The target was an IclR-like helix-turn-helix domain-containing protein from Xanthomonadales.

Target sequence: MSSEKYINAAQQRALRTLLILADHDLDGLTPGEIARLLATLPSNTTRDLANLRLAGLAEMLANGRWRITPRVAELAQTLQQNLDKARRRLEEIQRRYSRDHKE

Starting minibinder: SLEIVKEDILAHLEGLPSGEYYQEEFRKEYDRLVNSGGLSDAQIKRRLYLTAFINTIAAAMKQNS

This is the structural model for those sequences.
Amino acid sequence: MSSEKYINAAQQRALRTLLILADHDLDGLTPGEIARLLATLPSNTTRDLANLRLAGLAEMLANGRWRITPRVAELAQTLQQNLDKARRRLEEIQRRYSRDHKE
Amino acid sequence: SLEIVKEDILAHLEGLPSGEYYQEEFRKEYDRLVNSGGLSDAQIKRRLYLTAFINTIAAAMKQNS
Repeated sequence: MSSEKYINAAQQRALRTLLILADHDLDGLTPGEIARLLATLPSNTTRDLANLRLAGLAEMLANGRWRITPRVAELAQTLQQNLDKARRRLEEIQRRYSRDHKE
Repeated sequence: SLEIVKEDILAHLEGLPSGEYYQEEFRKEYDRLVNSGGLSDAQIKRRLYLTAFINTIAAAMKQNS
């Protein structure tokens, strides 16, 4: 593997496409809207969407608009749950430590 | 509250490769969503976690650049 594969412009563009879809996740976006928002060629957007679909991260709706899949939303909710849990555990440890362990 | 969500996400992003870059990008997104006026707190919160998750993937893919 060459080291140049660590920096892949097409992969970064696909991730930016996913970010833009996340901002419009209810109604979705057409490929033309995506290409315009990213200032990229329509052929690039078509390629990016095909790869995001194969990865299970984006889907095309019946009306031809694209959105993030429920899988992406579920993963984001998992991050939320993990961060909520971490905050609550830290708060509990601080409360118990200041009361139970110092005295 | 949205402020607690913001702090939690910024702390998470701080630990990523190029975390300062992603924190700055996230603050811009937070301000844009809060100032939009058309979204409920729940809708903003959902979008913030989507953004945080996607940026986590992006950071992981760029860690050697």

None of these binders was made or assayed; all structures and outcomes are computed predictions.

The first variant was D8M+L50M. In binder helix 1, D8 lay against target L83 and formed a salt bridge with R87, close to the like-charged D84, while L50 in helix 3 rested on target A76. The pair came out behind the starting design in the prediction. No reliable binding pose emerged. Losing the salt bridge may have outweighed any relief from repulsion, though the flexible methionine at position 50 could also have contributed.

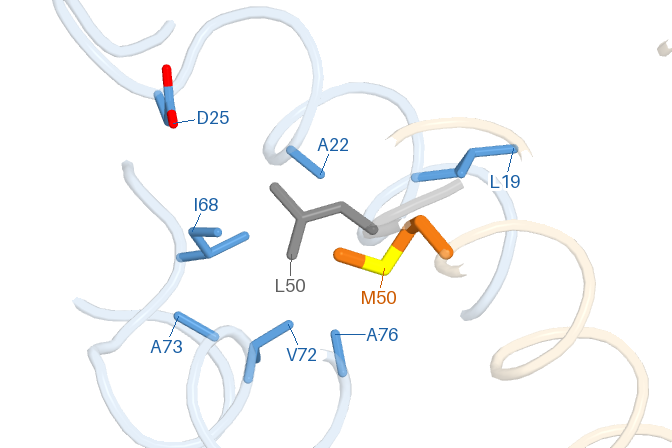
L50M near target I68, V72 and A76, with the old side chain gray, the new one orange and target residues blue. These views use one predicted model apiece and draw its polar contacts as dashes; some don't hold up in repeat predictions, and the text doesn't count them.

R46Y+A52L changed helix 3, where R46 paired with target D25 and A52 only grazed target L79. It was computed to be unfavorable relative to the parent sequence, and the binder's placement became uncertain. Tyrosine cannot supply a positive charge for the aspartate, and leucine may have been too bulky for the alanine's space.

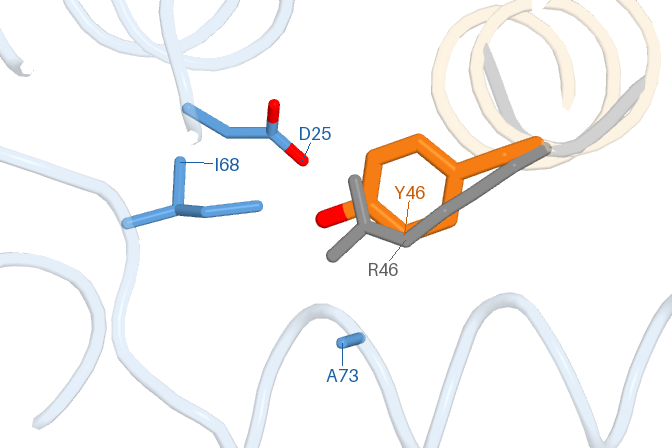
R46Y overlaid on the parent pose, with target D25, I68 and A73.

E29A+I57K removed a helix 2 carboxylate near target D23 and replaced a helix 3 isoleucine that had no consistent target contact. The modelled interface deteriorated sharply, leaving no dependable pose. Easing the repulsion between two acids should cost little in itself, so suspicion fell on the lysine, placed on the helix's hydrophobic binding face. Neither mutation was tried alone.

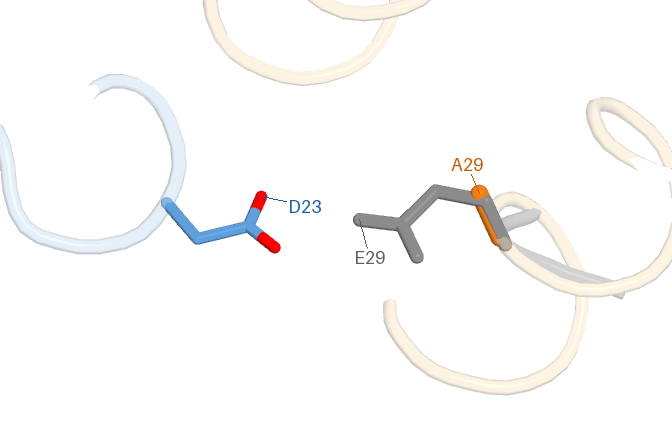
E29A overlaid on the parent pose, with target D23.

In H12R+N55S, the helix 1 histidine had lain across target L79 and L83, whereas N55 in helix 3 had no regular partner on the target. This variant was predicted to diminish binding greatly. The complex could not be modelled with confidence, but a long, charged arginine was plausibly a poor substitute for a flat ring against two leucines.

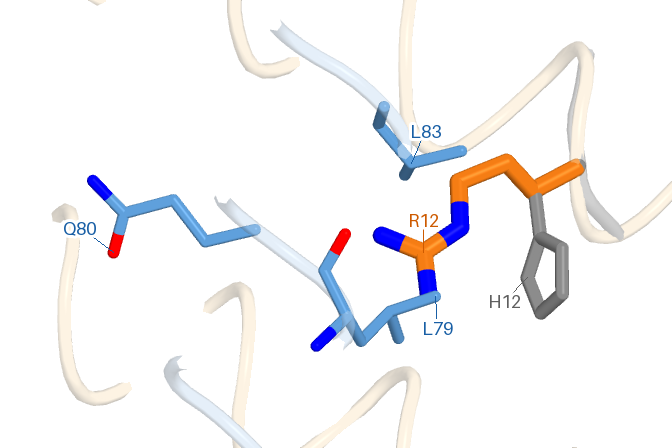
H12R overlaid on the parent pose, with target L79, Q80 and L83.

E29D+F53I shortened the binder's acid near target D23 and replaced the helix 3 phenylalanine that covered target V72, L75 and A76. It came out far behind in the prediction, with no trustworthy pose to inspect. Aspartate kept the like charge and tends to destabilize helices, while isoleucine reshaped a hydrophobic contact. Either could have been responsible, so the result did not establish a need for an aromatic ring.

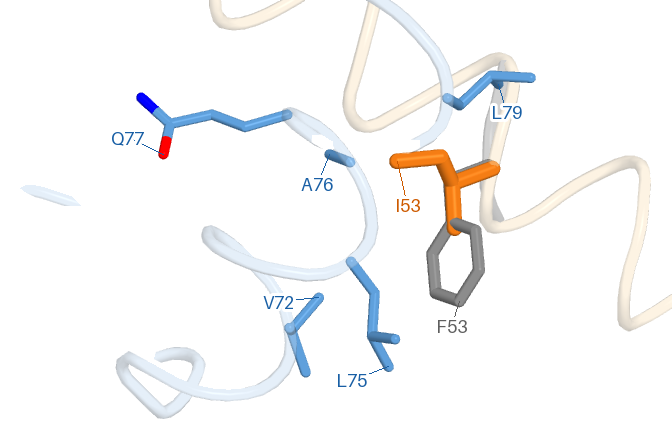
F53I overlaid on the parent pose, with target V72, L75, A76 and L79.

H12V+S65L exchanged the histidine lying on target L79 and L83, along with the binder's terminal serine, which made no lasting contact. The combination was predicted to be very harmful, and its docking was unresolved. Valine is hydrophobic, but it may have been too short to span both leucines as the ring had.

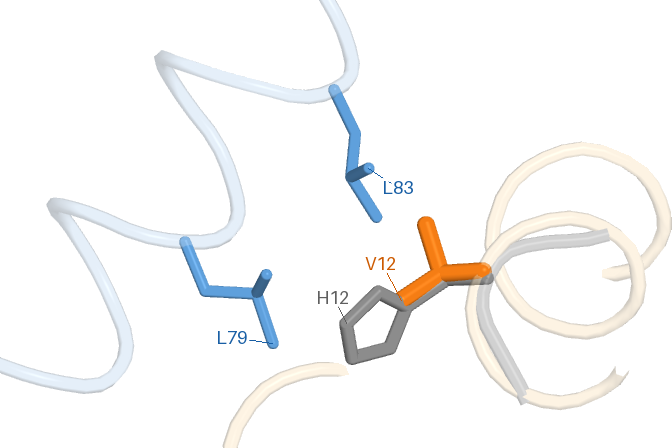
H12V overlaid on the parent pose, with target L79 and L83.

K62E reversed a charge near the end of helix 3, where the lysine had no stable contact with the target. The mutation was predicted to boost binding and became part of the parent sequence. E62 only brushed target Y6, I7 and Q12, too lightly to explain the gain. Removing the lysine may have mattered as much as adding the glutamate.

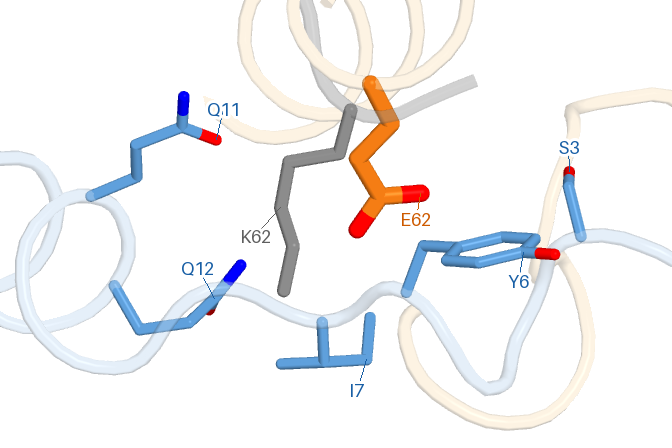
K62E with the old binder overlaid on the new pose, near target Y6, I7 and Q12.

R32I+R47F replaced two binder arginines, in helices 2 and 3, that both formed salt bridges with target D23. R47 also leaned on that residue and hydrogen-bonded to its backbone. Against the new parent sequence, the variant was computed to be strongly unfavorable. No convincing pose remained, probably because two nonpolar side chains left the aspartate without its charged partners.

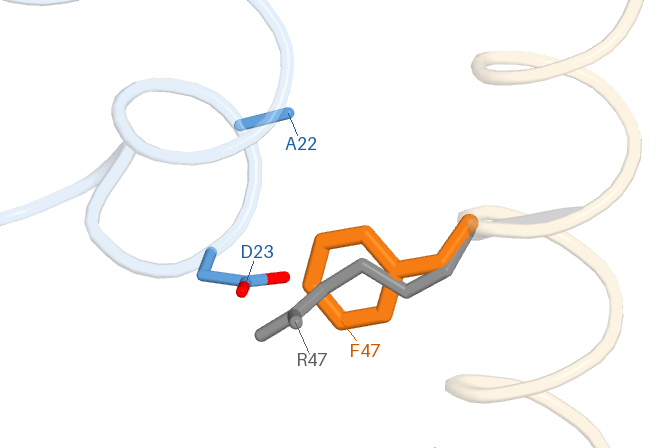
R47F overlaid on the parent pose, with target A22 and D23.

Next came D8E+S18N. Binder D8 lay against target R87 and bridged to it, still near D84, and S18 in a binder loop skimmed target M1 and S3. The modelled interface deteriorated severely, and the binding geometry was left in doubt. Since glutamate kept the charge, its extra length may have spoiled the fit to R87, although an effect of the loop mutation could not be excluded.

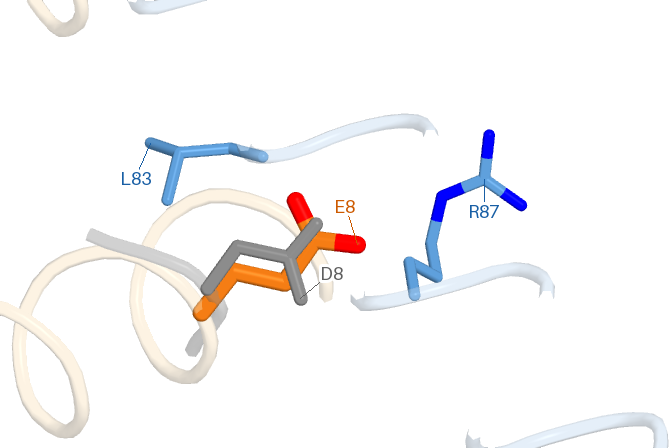
D8E beside target L83 and R87.

S18D+E62A altered two residues with only glancing contacts, S18 to target M1 and S3, and E62 to target Y6, I7 and Q12. Together they were predicted to diminish binding substantially. There was no reliable pose, and those faint contacts did not account for so large an effect.

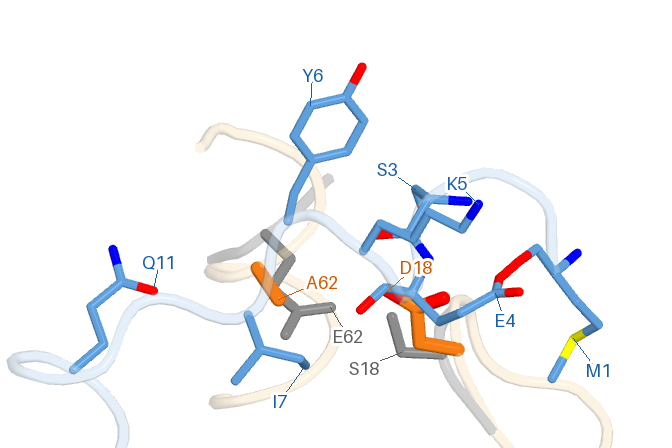
S18D+E62A overlaid on the parent pose, with target M1, S3, Y6 and I7.

F53V+N55F changed two positions in helix 3. F53 sat on target V72, L75 and A76, while N55 had no persistent target contact. This variant came out far ahead in the prediction, and both mutations were carried forward. V53 nestled against target L75, A76 and L79, F55 reached target L19, and binder Y49 gained a contact with target A76. The smaller valine may have let the helix settle differently while the new ring extended the hydrophobic surface. The contrast with E29D+F53I, which also put a branched aliphatic residue at position 53, suggested that exact size or the accompanying mutation mattered. Neither mutation could be credited alone.

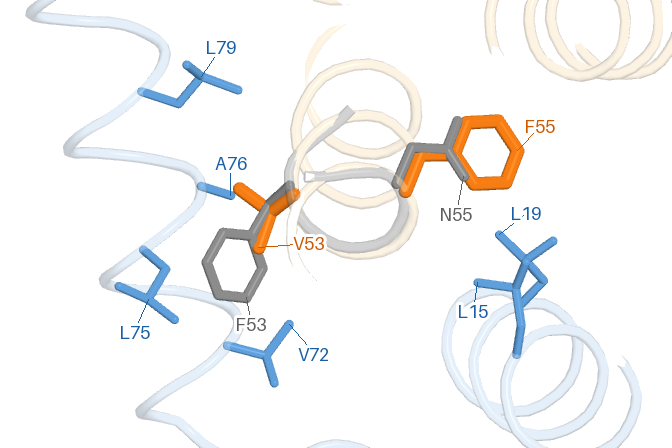
F53V+N55F among target L19, V72, L75, A76 and L79.

D8P+R47W acted on two salt bridges. Binder D8 paired with target R87 while touching L83 near D84, and binder R47 paired with target D23 while lying against it and A22. The change was predicted to be very harmful to the updated parent sequence, and the binder could not be placed reliably. Both charges were gone, and proline probably also distorted helix 1.

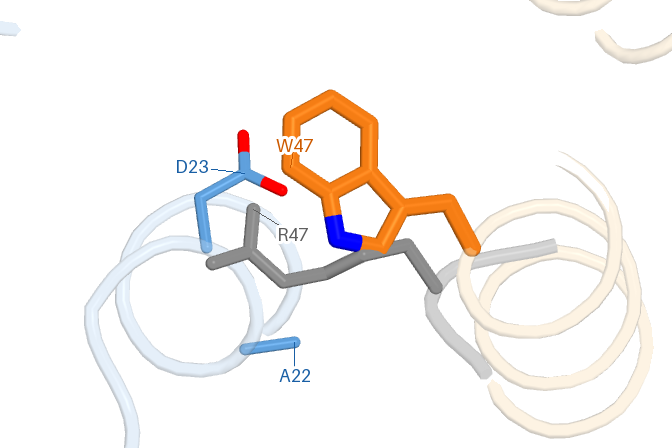
R47W beside target A22 and D23.

R32E reversed the charge of the helix 2 arginine that bridged to target D23. On its own, it was computed to be highly unfavorable. Although no credible pose was obtained, the likely cause was an attraction turned into a repulsion. Retaining binder R47 was not enough to compensate.

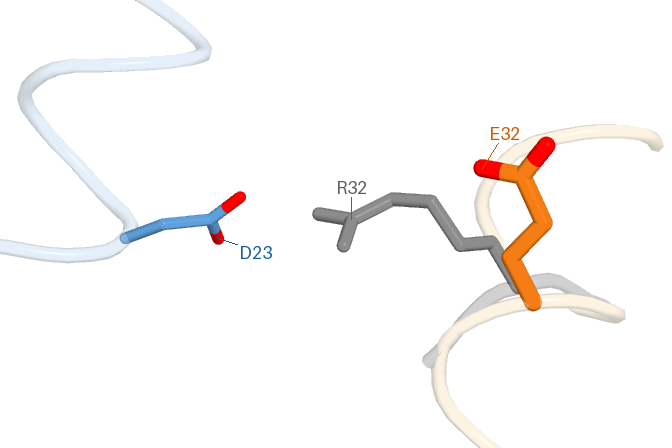
R32E overlaid on the parent pose, with target D23.

Y49E+L50Q replaced neighbors in helix 3, of which Y49 covered target A76, L79 and Q80, and L50 met target I68, V72 and A76. The variant fell far behind the parent sequence in the prediction and gave no well-defined complex. This largely nonpolar patch would probably offer little in return for stripping water from a carboxylate and an amide.

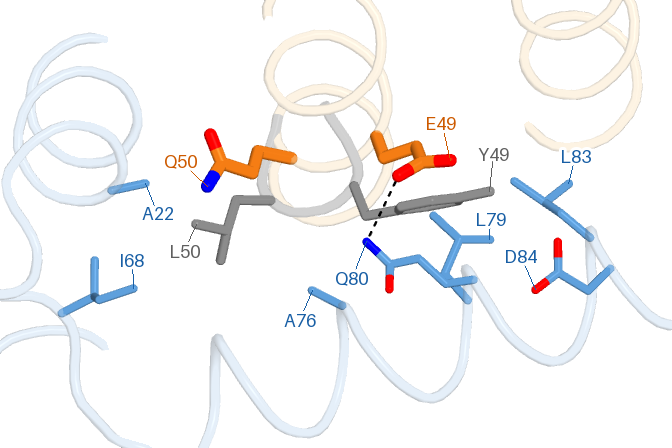
Y49E+L50Q facing target I68, A76, L79 and Q80.

H12Y+S18N returned to the histidine on target L79 and L83 and to the loop serine, which by then lightly touched target Y6 and I7. The pair was predicted to be harmless but no real help, so the parent sequence was retained. Y12 held both leucines, and N18 grazed target S3 and I7. Elsewhere, binder D8 lost contact with target L83, and binder L50 with target I68. Set beside the arginine and valine variants, this suggested that position 12 suited a flat ring. The tolerance of S18N here also pointed toward D8E as the earlier liability, though the parent sequence had changed in between.

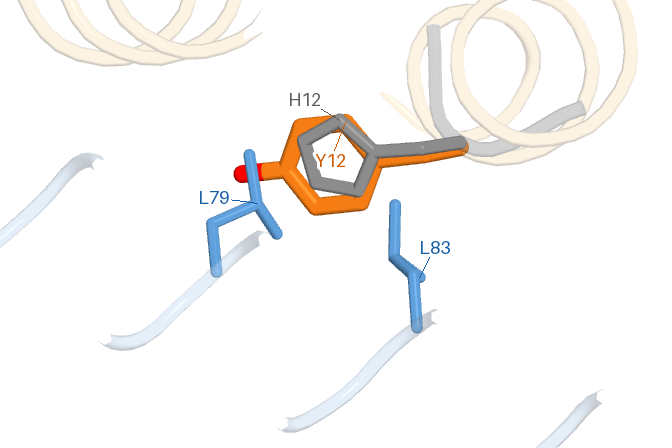
H12Y against target L79 and L83.

In L50I+E62A, the leucine had contacted target I68, V72 and A76, and the glutamate had come to hydrogen-bond with target Q12. The modelled interface improved, and both mutations entered the parent sequence. I50 kept only the contact with target I68, A62 rested on target Y6, and binder E29 no longer sat close to target D23. A small shift that eased this repulsion, or alanine's fit against the ring, may have made up for the lost contacts. E62A had also appeared in the unfavorable S18D+E62A, so that result probably reflected S18D or the different background.

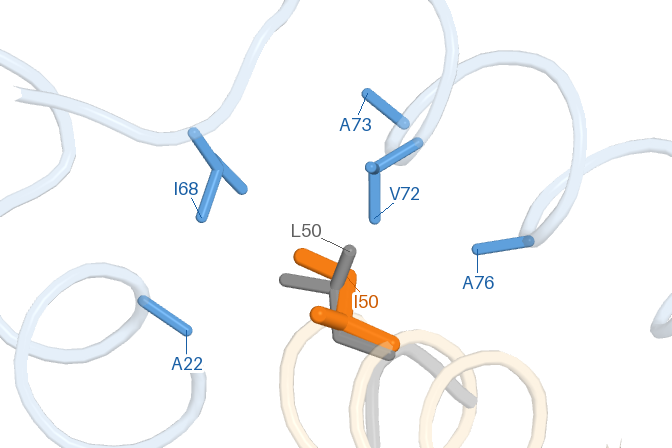
L50I near target I68, V72 and A76.

K45I replaced a helix 3 lysine that just reached target Q80. It came out about level in the prediction and was not kept. I45 made the same marginal contact, suggesting that this position lay too far toward the rim for the swap to matter.

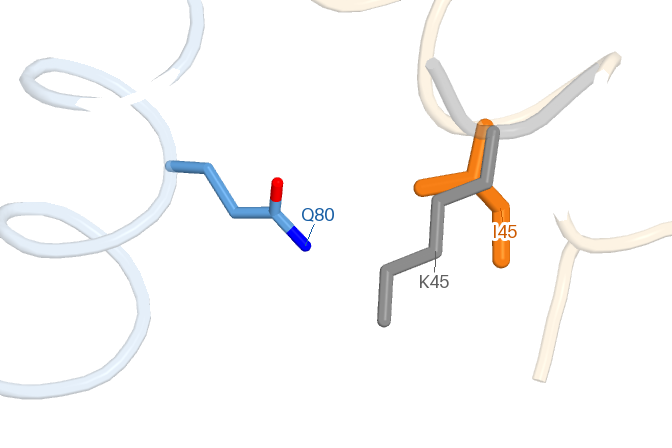
K45I beside target Q80.

The best design overall carried L50I+F53V+N55F+K62A relative to the start. It came out far ahead of the starting design in the prediction, with a confidently modelled interface.

Final sequence: SLEIVKEDILAHLEGLPSGEYYQEEFRKEYDRLVNSGGLSDAQIKRRLYITAVIFTIAAAMAQNS

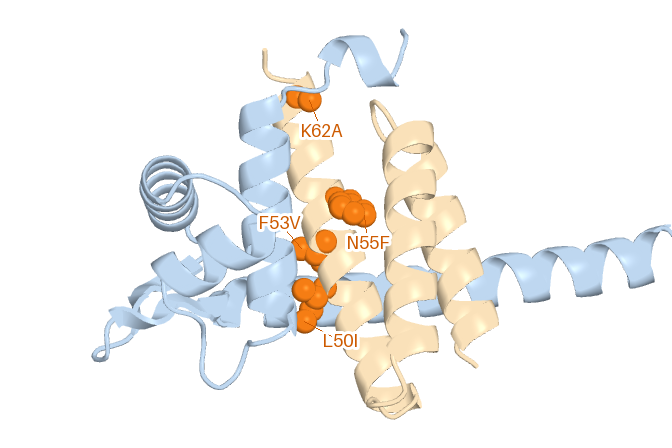
The final complex, with the target pale blue, the binder pale orange and side chains that differ from the start as orange spheres.

The predictions favored a hydrophobic helix 3 at the center of the interface. Binder Y49 and V53 covered the target helix around A76 and L79, and I50 met target I68. Binder T51, I54 and F55 gathered on target L19, while binder I57, A58 and A62 touched target L57, L15 and Y6, respectively. Valine at 53 was favored together with phenylalanine at 55, and isoleucine at 50 together with alanine at 62. In helix 1, a histidine or tyrosine ring at 12 suited target L79 and L83.

Around this core, the predictions favored complementary charges: binder D8 for target R87, R32 and R47 for target D23, and R46 for target D25. In the final model, binder E25 also paired with target R16, and binder Y21 and Y22 hydrogen-bonded to target Q12, though these positions were never varied. The clearest thing to avoid was an acid at 32. Paired mutations also argued against removing the salt bridges, putting proline at 8 or arginine or valine at 12, and introducing charged or strongly polar side chains at 49, 50 or 57.